The target was an alpha/beta hydrolase from Nocardia.

Target sequence: MLALAAATSYTGADDRPDFAAPIYPPTWHEYRVPADAPPLFLCFAAEDPGDGVLEGNLALHRAWRAADAPVELHAYERGGHGFAERAMGLPCDTWMDRYLDWVRMHGF

Starting nanobody (VHH) binder, numbered sequentially along the chain: QVQLVESGGGLVQPGGSLRLSCAASGITSGLPIMGWYRQAPGKQRELVARSIFGRLTKYADSVKGRFTISRDNDKSTVYLQMNSLKPEDTAVYYCNIQPFDSSTGTFRSSWGQGTQVTVSS

Co-folded model of the target and the binder:
């Protein structure tokens, strides 16, 4: 959750991340989305059994959208929690390509 | 914990070259986001160059064509080759590395202490 905390808890330009990319972030607490929230990239597997992963990622996307802040979401059907640790032979294996596409689109 | 040590700064004449190094320790997994930032007196820190997973590179407009970010995978070291240096390049240069922890799905930013680059005749 540290990338997400950095995106919501910064105090000025020097500690505001240029963008944030929590991957399958678990658990939800209420977030205050800053008015100048950095662009956010999210991805998770819908079958992730982790408490708060499915609902939390959907809520994060809604919160960023509601603040009119840039956000991208990839909800893969399968992969389970931690799918980035290893190749699974599934569409979620491409998450890094999607992340790089998003970075390229923004010019980060 | 990731620890970063920058080196290679110094005093150089306009038109000269320097190569900055950032040696990283404590990296356990993942392809990092690596970058160089600089801060001149009285100015905000600015991005100089960023490399993401070794697959995507961005340079500040003011340094394009003169600076090159690179990586030595075997030594966990990121470099900034700075050519055709100008007085405007005078700043403290900071290394930033954001390793990916696949078990938590997070990028954790780590900063070096900085190395001074001074371009003057």
């Amino acid at each position: 959750m540290l990338a997400l905390a950095a995106a919501t808890s910064y105090t000025g330009a020097d500690d505001r991340p240029d963008f944030a990319a929590p991957i399958y972030p678990p658990t939800w607490h209420e977030y205050r989305v800053p008015a100048d929230a950095p662009p956010l990239f999210l991805c998770f597997a819908a079958e992730d059994p982790g408490d708060g992963v499915l609902e939390g990622n959907l809520a994060l996307h809604r919160a960023w959208r509601a603040a009119d802040a840039p956000v991208e979401l990839h909800a893969y059907e399968r992969g389970g929690h931690g799918f980035a640790e290893r190749a699974m032979g599934l569409p979620c294996d491409t998450w890094m390509d999607r992340y790089l596409d998003w970075v390229r689109m923004h010019g980060f | 914990q990731v620890q970063l040590v920058e080196s290679g700064g110094g005093l150089v004449q306009p038109g000269g070259s320097l190569r900055l190094s950032c040696a990283a320790s404590g990296i356990t997994s993942g392809l990092p986001i690596m970058g160089w930032y600089r801060q001149a007196p009285g100015k905000q820190r600015e991005l100089v160059a960023r490399s993401i997973f070794g697959r995507l590179t961005k340079y500040a407009d003011s340094v394009k064509g003169r600076f090159t970010i690179s990586r030595d995978n075997d030594k966990s070291t990121v470099y900034l080759q700075m050519n055709s240096l100008k007085p405007e390049d005078t700043a403290v240069y900071y290394c930033n590395i954001q390793p990916f922890d696949s078990s938590t799905g997070t990028f954790r930013s780590s900063w070096g202490q900085g190395t001074q680059v001074t371009v003057s005749s």

All structures and all gains, losses and neutral effects described here were computed, not measured.

R50N, in CDR2 of the binder, was predicted to strongly disfavor binding relative to the starting sequence, which served as the template. Arg50 had formed a salt bridge with target Asp18, whereas the mutant could not be placed reliably on the target. Asparagine is shorter and uncharged, so loss of that charge pairing was the likely cause.

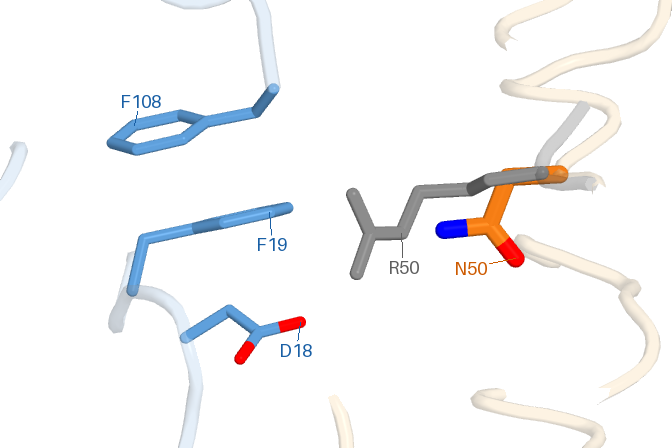
R50N overlaid on the template's pose near target Asp18, Phe19 and Phe108, with the old side chain gray, the new one orange and target residues blue. These views use one predicted model apiece and draw its polar contacts as dashes; the discussion ignores those that don't recur across predictions.

The expected effect on affinity of F53I with G105W was highly detrimental. In the template, CDR2 Phe53 lay against target Met96, Tyr99 and Leu100, and CDR3 Gly105 made a main-chain hydrogen bond with target Ile23. No dependable binding geometry emerged for this design. The lost aromatic ring, the added bulk in CDR3, or both could have been responsible.

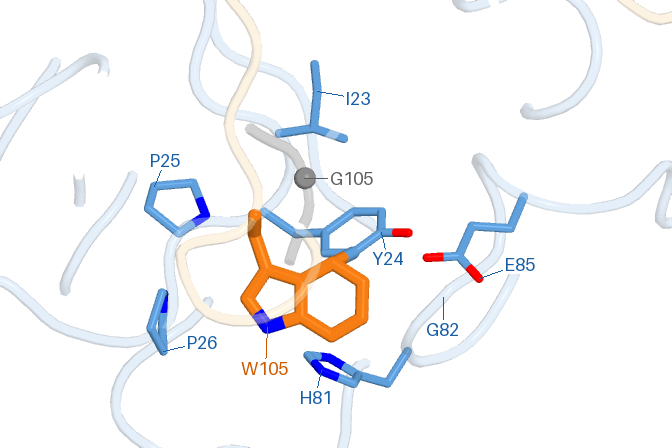
G105W with target Ile23, Tyr24, Pro25, Pro26, His81, Gly82 and Glu85.

Judged against the template, I33A with I52Y reduced predicted binding. Ile33 in CDR1 had only grazed target Tyr99, while Ile52 in CDR2 had rested on target Leu100 and Val103. The mutant's placement was uncertain. Tyrosine may have been too large for that nonpolar helical surface, but its effect could not be separated from that of the alanine.

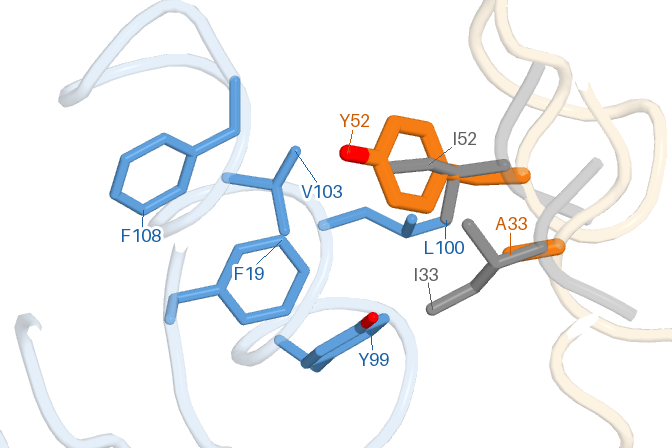
I52Y and I33A with target Phe19, Tyr99, Leu100, Val103 and Phe108.

K58I in CDR2 and S102D in CDR3 were together computed to disfavor binding. Binder Lys58 had contacted target Gly107 and Phe108, hydrogen bonding to the Gly107 backbone. Binder Ser102 had made a backbone hydrogen bond to target Tyr24 and lain against Glu85. No reliable complex was obtained, but isoleucine lacks lysine's side-chain donor, and aspartate might have been repelled by Glu85.

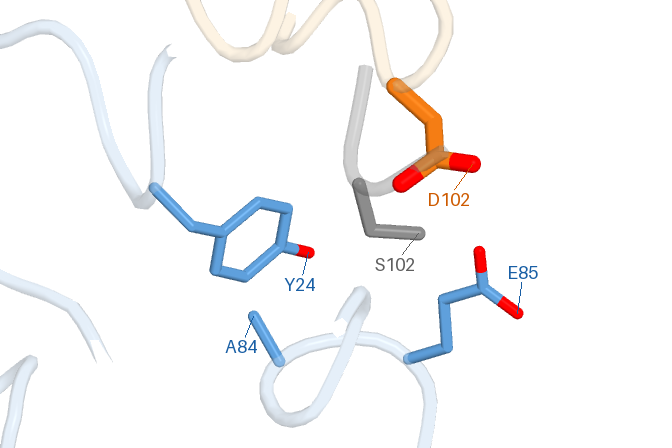
S102D overlaid on the template's pose, with target Tyr24, Ala84 and Glu85.

For R50Y, the modelled effect on affinity was detrimental. The design had no well-defined position on the target. Although tyrosine is large and can hydrogen bond, it presumably could not replace the salt bridge between binder Arg50 and target Asp18.

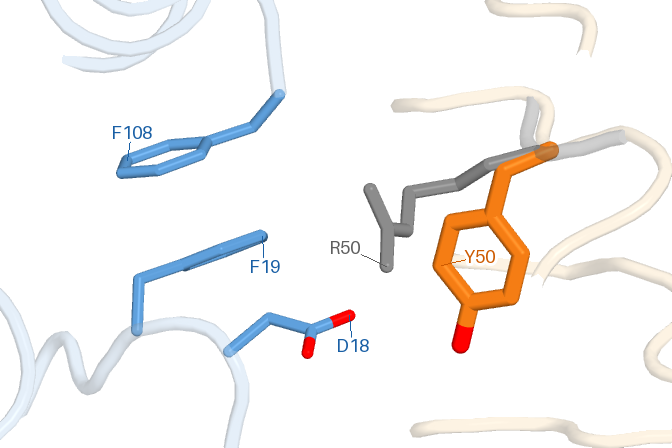
R50Y overlaid on the template's pose, with target Asp18, Phe19 and Phe108.

The predicted effect of I33T on binding was neutral, and the template was retained. Binder Thr33 made no persistent contact where isoleucine had brushed target Tyr99. Binder Arg50 gained contact with target Phe19, binder Phe53 exchanged target Leu100 for Trp95, and binder Lys58 no longer packed against target Gly107. The marginal Tyr99 contact thus appeared dispensable.

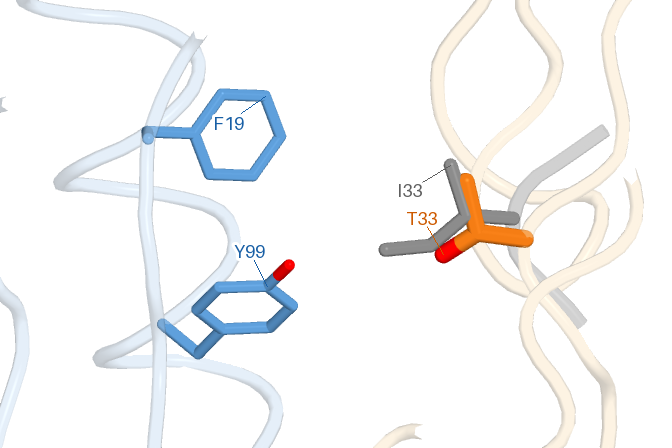
I33T with target Phe19 and Tyr99.

F53L and L56F, both within CDR2, were predicted to disfavor binding. Binder Phe53 had covered target Met96, Tyr99 and Leu100, and binder Leu56 had met Val103 and Arg104 further along that helical stretch. The mutant could not be positioned with confidence. Since both replacements were hydrophobic, side-chain shape probably mattered at one or both sites.

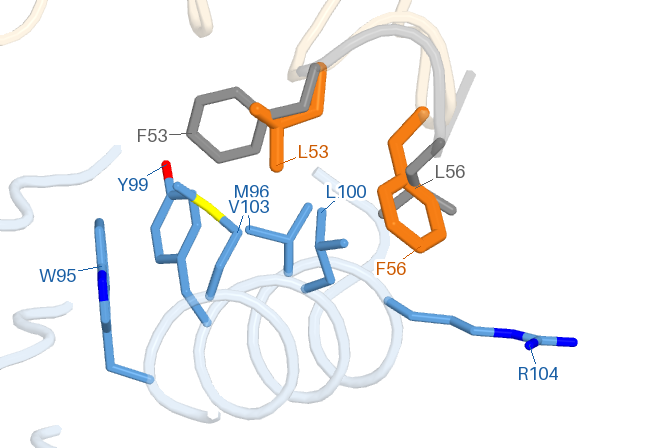
F53L and L56F with target Trp95, Met96, Tyr99, Leu100, Val103 and Arg104.

The computed effect of I33R on affinity was severely detrimental. Binder Ile33 had made only glancing contact with target Tyr99, yet the mutant gave no credible complex. Because threonine had been tolerated, losing isoleucine was an unlikely explanation. More plausibly, a long, charged side chain could not be accommodated beside this aromatic part of the target.

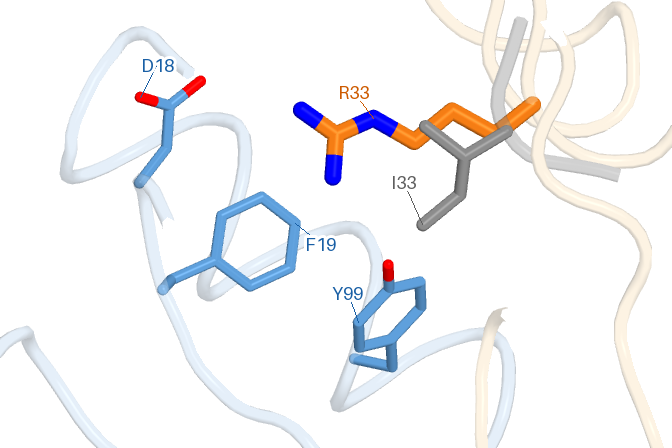
I33R with target Asp18, Phe19 and Tyr99.

Relative to the template, I52M with G105F lowered predicted binding. Binder Ile52 had contacted target Leu100 and Val103, and the backbone of binder Gly105 had paired with that of target Ile23. The new contacts could not be assigned reliably. A longer, unbranched side chain at 52 or lost glycine flexibility at 105 may have impaired the fit.

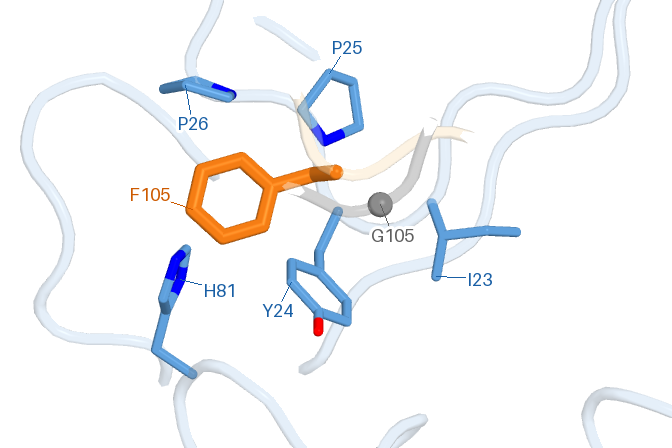
G105F with target Ile23, Tyr24, Pro25, Pro26 and His81.

I52V in CDR2 had a neutral influence on modelled binding and was not carried forward. Valine kept the contact with target Leu100 but no longer reached Val103. A slightly smaller branched, nonpolar side chain therefore seemed sufficient here.

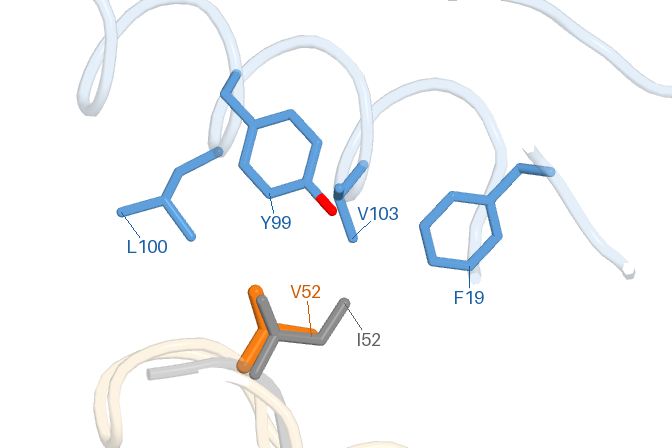
I52V with target Phe19, Tyr99, Leu100 and Val103.

The expected effect on affinity of T106A with R108E, both in CDR3, was beneficial, and this design became the template. Binder residue 106 skimmed target Leu2 before and after mutation, while Glu108 lay against target Met1, where arginine had made no lasting contact. Backbone hydrogen bonds appeared from binder Ser103 to target His81 and from binder Phe107 to target Ala3, and binder Arg50 gained contact with target Phe19. The loop may have settled more closely onto the target, although neither mutation could be credited alone.

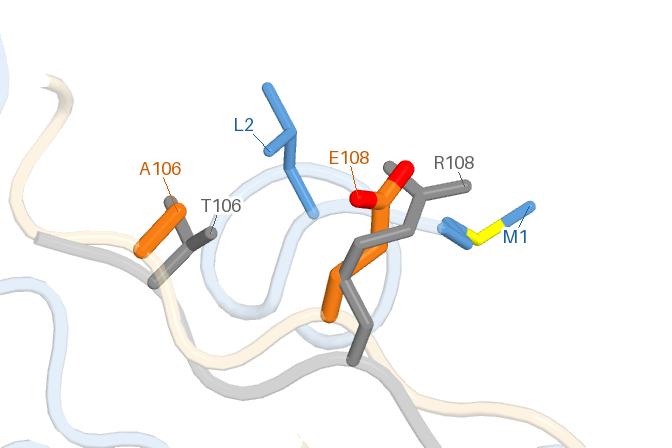
R108E and T106A with target Met1 and Leu2.

R50V in CDR2 with S109F in CDR3 was predicted to disfavor binding relative to the new template. Binder Val50 kept neither the salt bridge to target Asp18 nor the contact with Phe19. Binder Phe109 leaned on target Leu2 in place of serine's main-chain hydrogen bond with Met1. Binder Phe100 also lost target Trp95, and binder Glu108 lost target Met1. The new nonpolar contact apparently did not offset these losses.

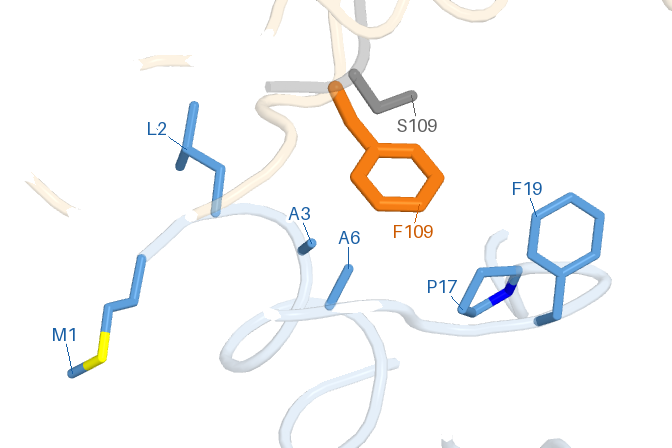
S109F with target Met1, Leu2, Ala3, Ala6, Pro17 and Phe19.

G105Q was detrimental to computed affinity. Binder Gln105 preserved the main-chain bond with target Ile23 and added a hydrogen bond and packing with Tyr24. Binder Ile33, Ala106 and Phe107 gained contacts with target Tyr99, Pro22 and Trp95, respectively. However, binder Ser102 lost its backbone bond to Tyr24, and binder Phe100 lost target Ala84 and Trp95. Glutamine may thus have displaced interactions more valuable than those it created.

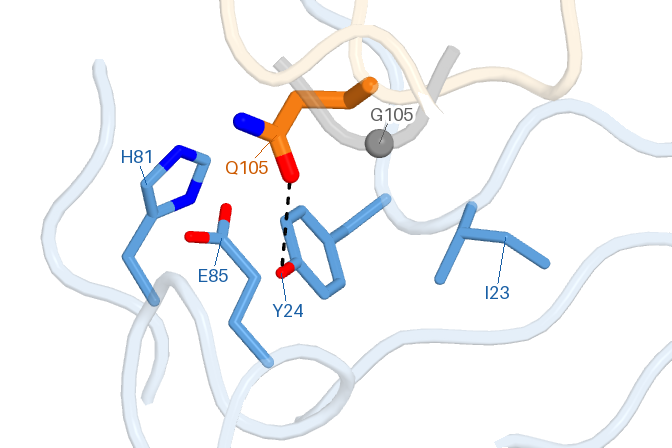
G105Q with target Ile23, Tyr24, His81 and Glu85.

Compared with the template, R50S caused a large reduction in predicted binding. Binder Arg50 had engaged target Asp18 and Phe19, and the serine design found no convincing orientation. As with asparagine, a short, neutral side chain probably supplied neither the charge nor the reach for this target loop.

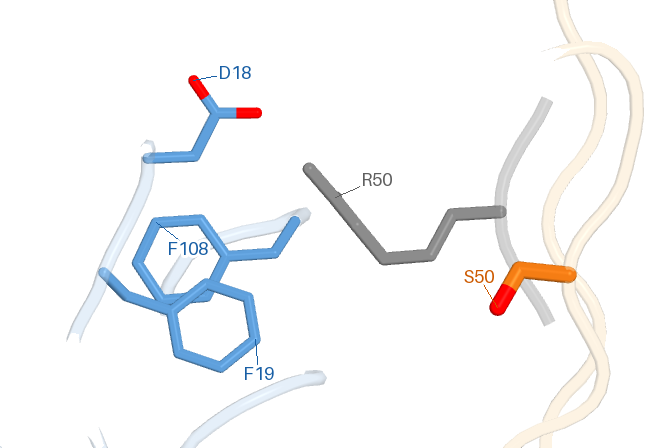
R50S with target Asp18, Phe19 and Phe108.

L56H in CDR2 with S103R in CDR3 was computed to favor binding, and both mutations entered the template. Binder Leu56 had contacted target Leu100, Val103 and Arg104; histidine kept Val103 and hydrogen bonded to the backbone of target Phe108. Binder Arg103 lay against target Glu85, replacing serine's backbone bond to His81. Binder Arg55 gained a backbone hydrogen bond to target Arg104, and binder Glu108 reached target Leu2. The new CDR2 hydrogen bonds or a positive charge near Glu85 could have helped, but the mutations were not tested separately.

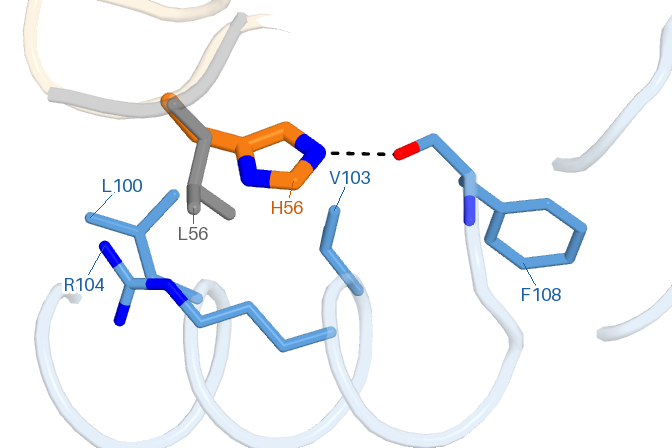
L56H with target Leu100, Val103, Arg104 and Phe108.

No appreciable effect on affinity was predicted for P32S in CDR1, so the template was unchanged. Neither proline nor serine contacted the target consistently. Nearby, binder Ser29 gained a hydrogen bond to target Glu85, and binder Leu31 met target Glu85 and Met96. These gains may have been balanced by binder Phe100 losing target Trp95 and binder Ser102 losing target Ala84.

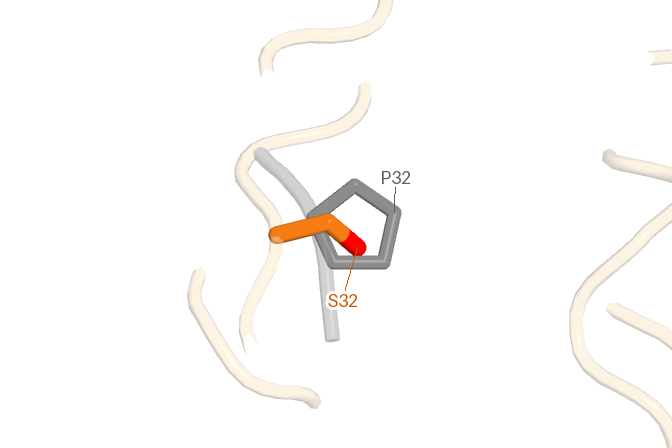
P32S, with no target residue close enough to be drawn.

The effect of R50Y with T104S, judged against the template, was a reduction in modelled binding. Binder Tyr50 rested on target Phe108 instead of engaging Asp18 and Phe19, while CDR3 residue 104 remained at the fringe of target Ile23 and Tyr24. Binder Phe100 exchanged target Trp95 for Glu85, and binder Ser102 lost target Ala84. Given the earlier result for R50Y alone, the missing salt bridge was the likeliest cause.

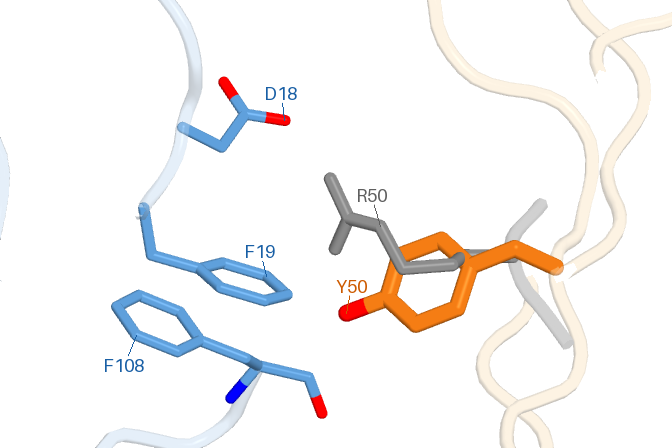
R50Y with target Asp18, Phe19 and Phe108.

S102A within CDR3 was predicted to favor binding and was added to the template. Like serine, alanine made a backbone hydrogen bond to target Tyr24 and sat against Ala84 and Glu85, suggesting that the hydroxyl was unnecessary. The only contact change was that binder Glu108 lost target Leu2, so the contacts did not explain the gain.

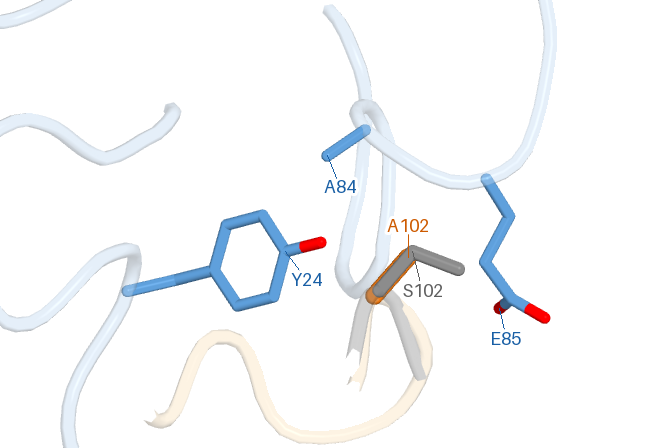
S102A with target Tyr24, Ala84 and Glu85.

For R55P with E108T, the expected effect on affinity was detrimental. In CDR2, Arg55 had formed a salt bridge with target Asp97, lain against Leu100 and made a backbone hydrogen bond to Arg104; proline retained only a faint contact with Leu100. Binder Thr108 kept target Met1 and added Leu2, and binder Phe53 gained target Leu100. Loss of the arginine interactions was a plausible cause, although the threonine may also have contributed.

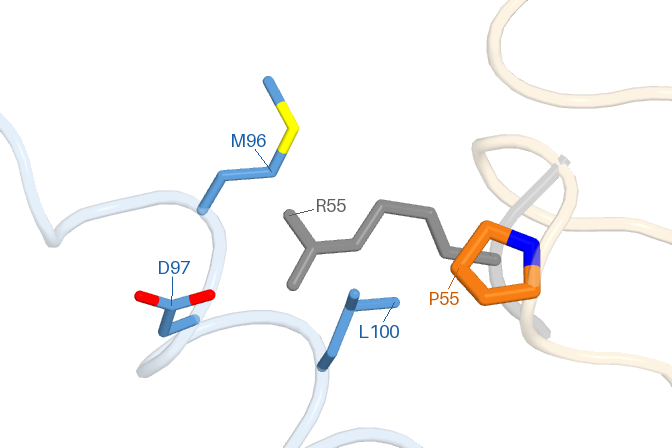
R55P with target Met96, Asp97 and Leu100.

The best design overall carried L56H, S102A, S103R, T106A and R108E. It was predicted to bind far better than the starting nanobody, and its interface was modelled with moderate confidence.

Final sequence: QVQLVESGGGLVQPGGSLRLSCAASGITSGLPIMGWYRQAPGKQRELVARSIFGRHTKYADSVKGRFTISRDNDKSTVYLQMNSLKPEDTAVYYCNIQPFDARTGAFESSWGQGTQVTVSS

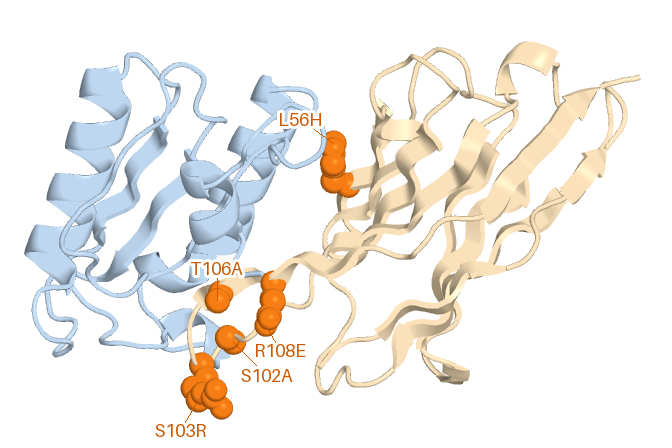
The whole final complex, with the target pale blue, the binder pale orange and side chains that differ from the start shown as orange spheres.

Taken together, the predictions favored a binder whose CDR2 combined a nonpolar center with flanking charged and polar residues. Arg50, paired with target Asp18, was the clearest preference, and framework Tyr37 hydrogen bonded to the same aspartate in the final model. Isoleucine or valine at binder position 52 and phenylalanine at 53 suited the helical surface formed by target Met96, Tyr99, Leu100 and Val103. Around them, binder Arg55 paired with target Asp97, while binder His56 and Lys58 hydrogen bonded to the backbone of the target's C terminus.

In CDR3, the predictions favored aromatic contacts and backbone hydrogen bonds. Binder Phe100 covered target Ile23, Ala84 and Trp95, and binder Phe107 lay on target Ala21. Small residues, alanine at 102 and glycine at 105, suited the backbone bonds to target Tyr24 and Ile23. In the final model, the backbones of binder Arg103, Phe107 and Ser109 bonded to target His81, Ala3 and Met1, respectively. Support for binder His56 with Arg103, and Ala106 with Glu108, applied only to the pairs.

The changes to avoid, according to the predictions, were replacing binder Arg50, placing arginine at 33 and enlarging Gly105. Tyrosine or methionine at 52, aliphatic residues at 53, phenylalanine at 56 or 109, aspartate at 102 and loss of Arg55 or Lys58 were also disfavored, though each was tested only alongside another mutation.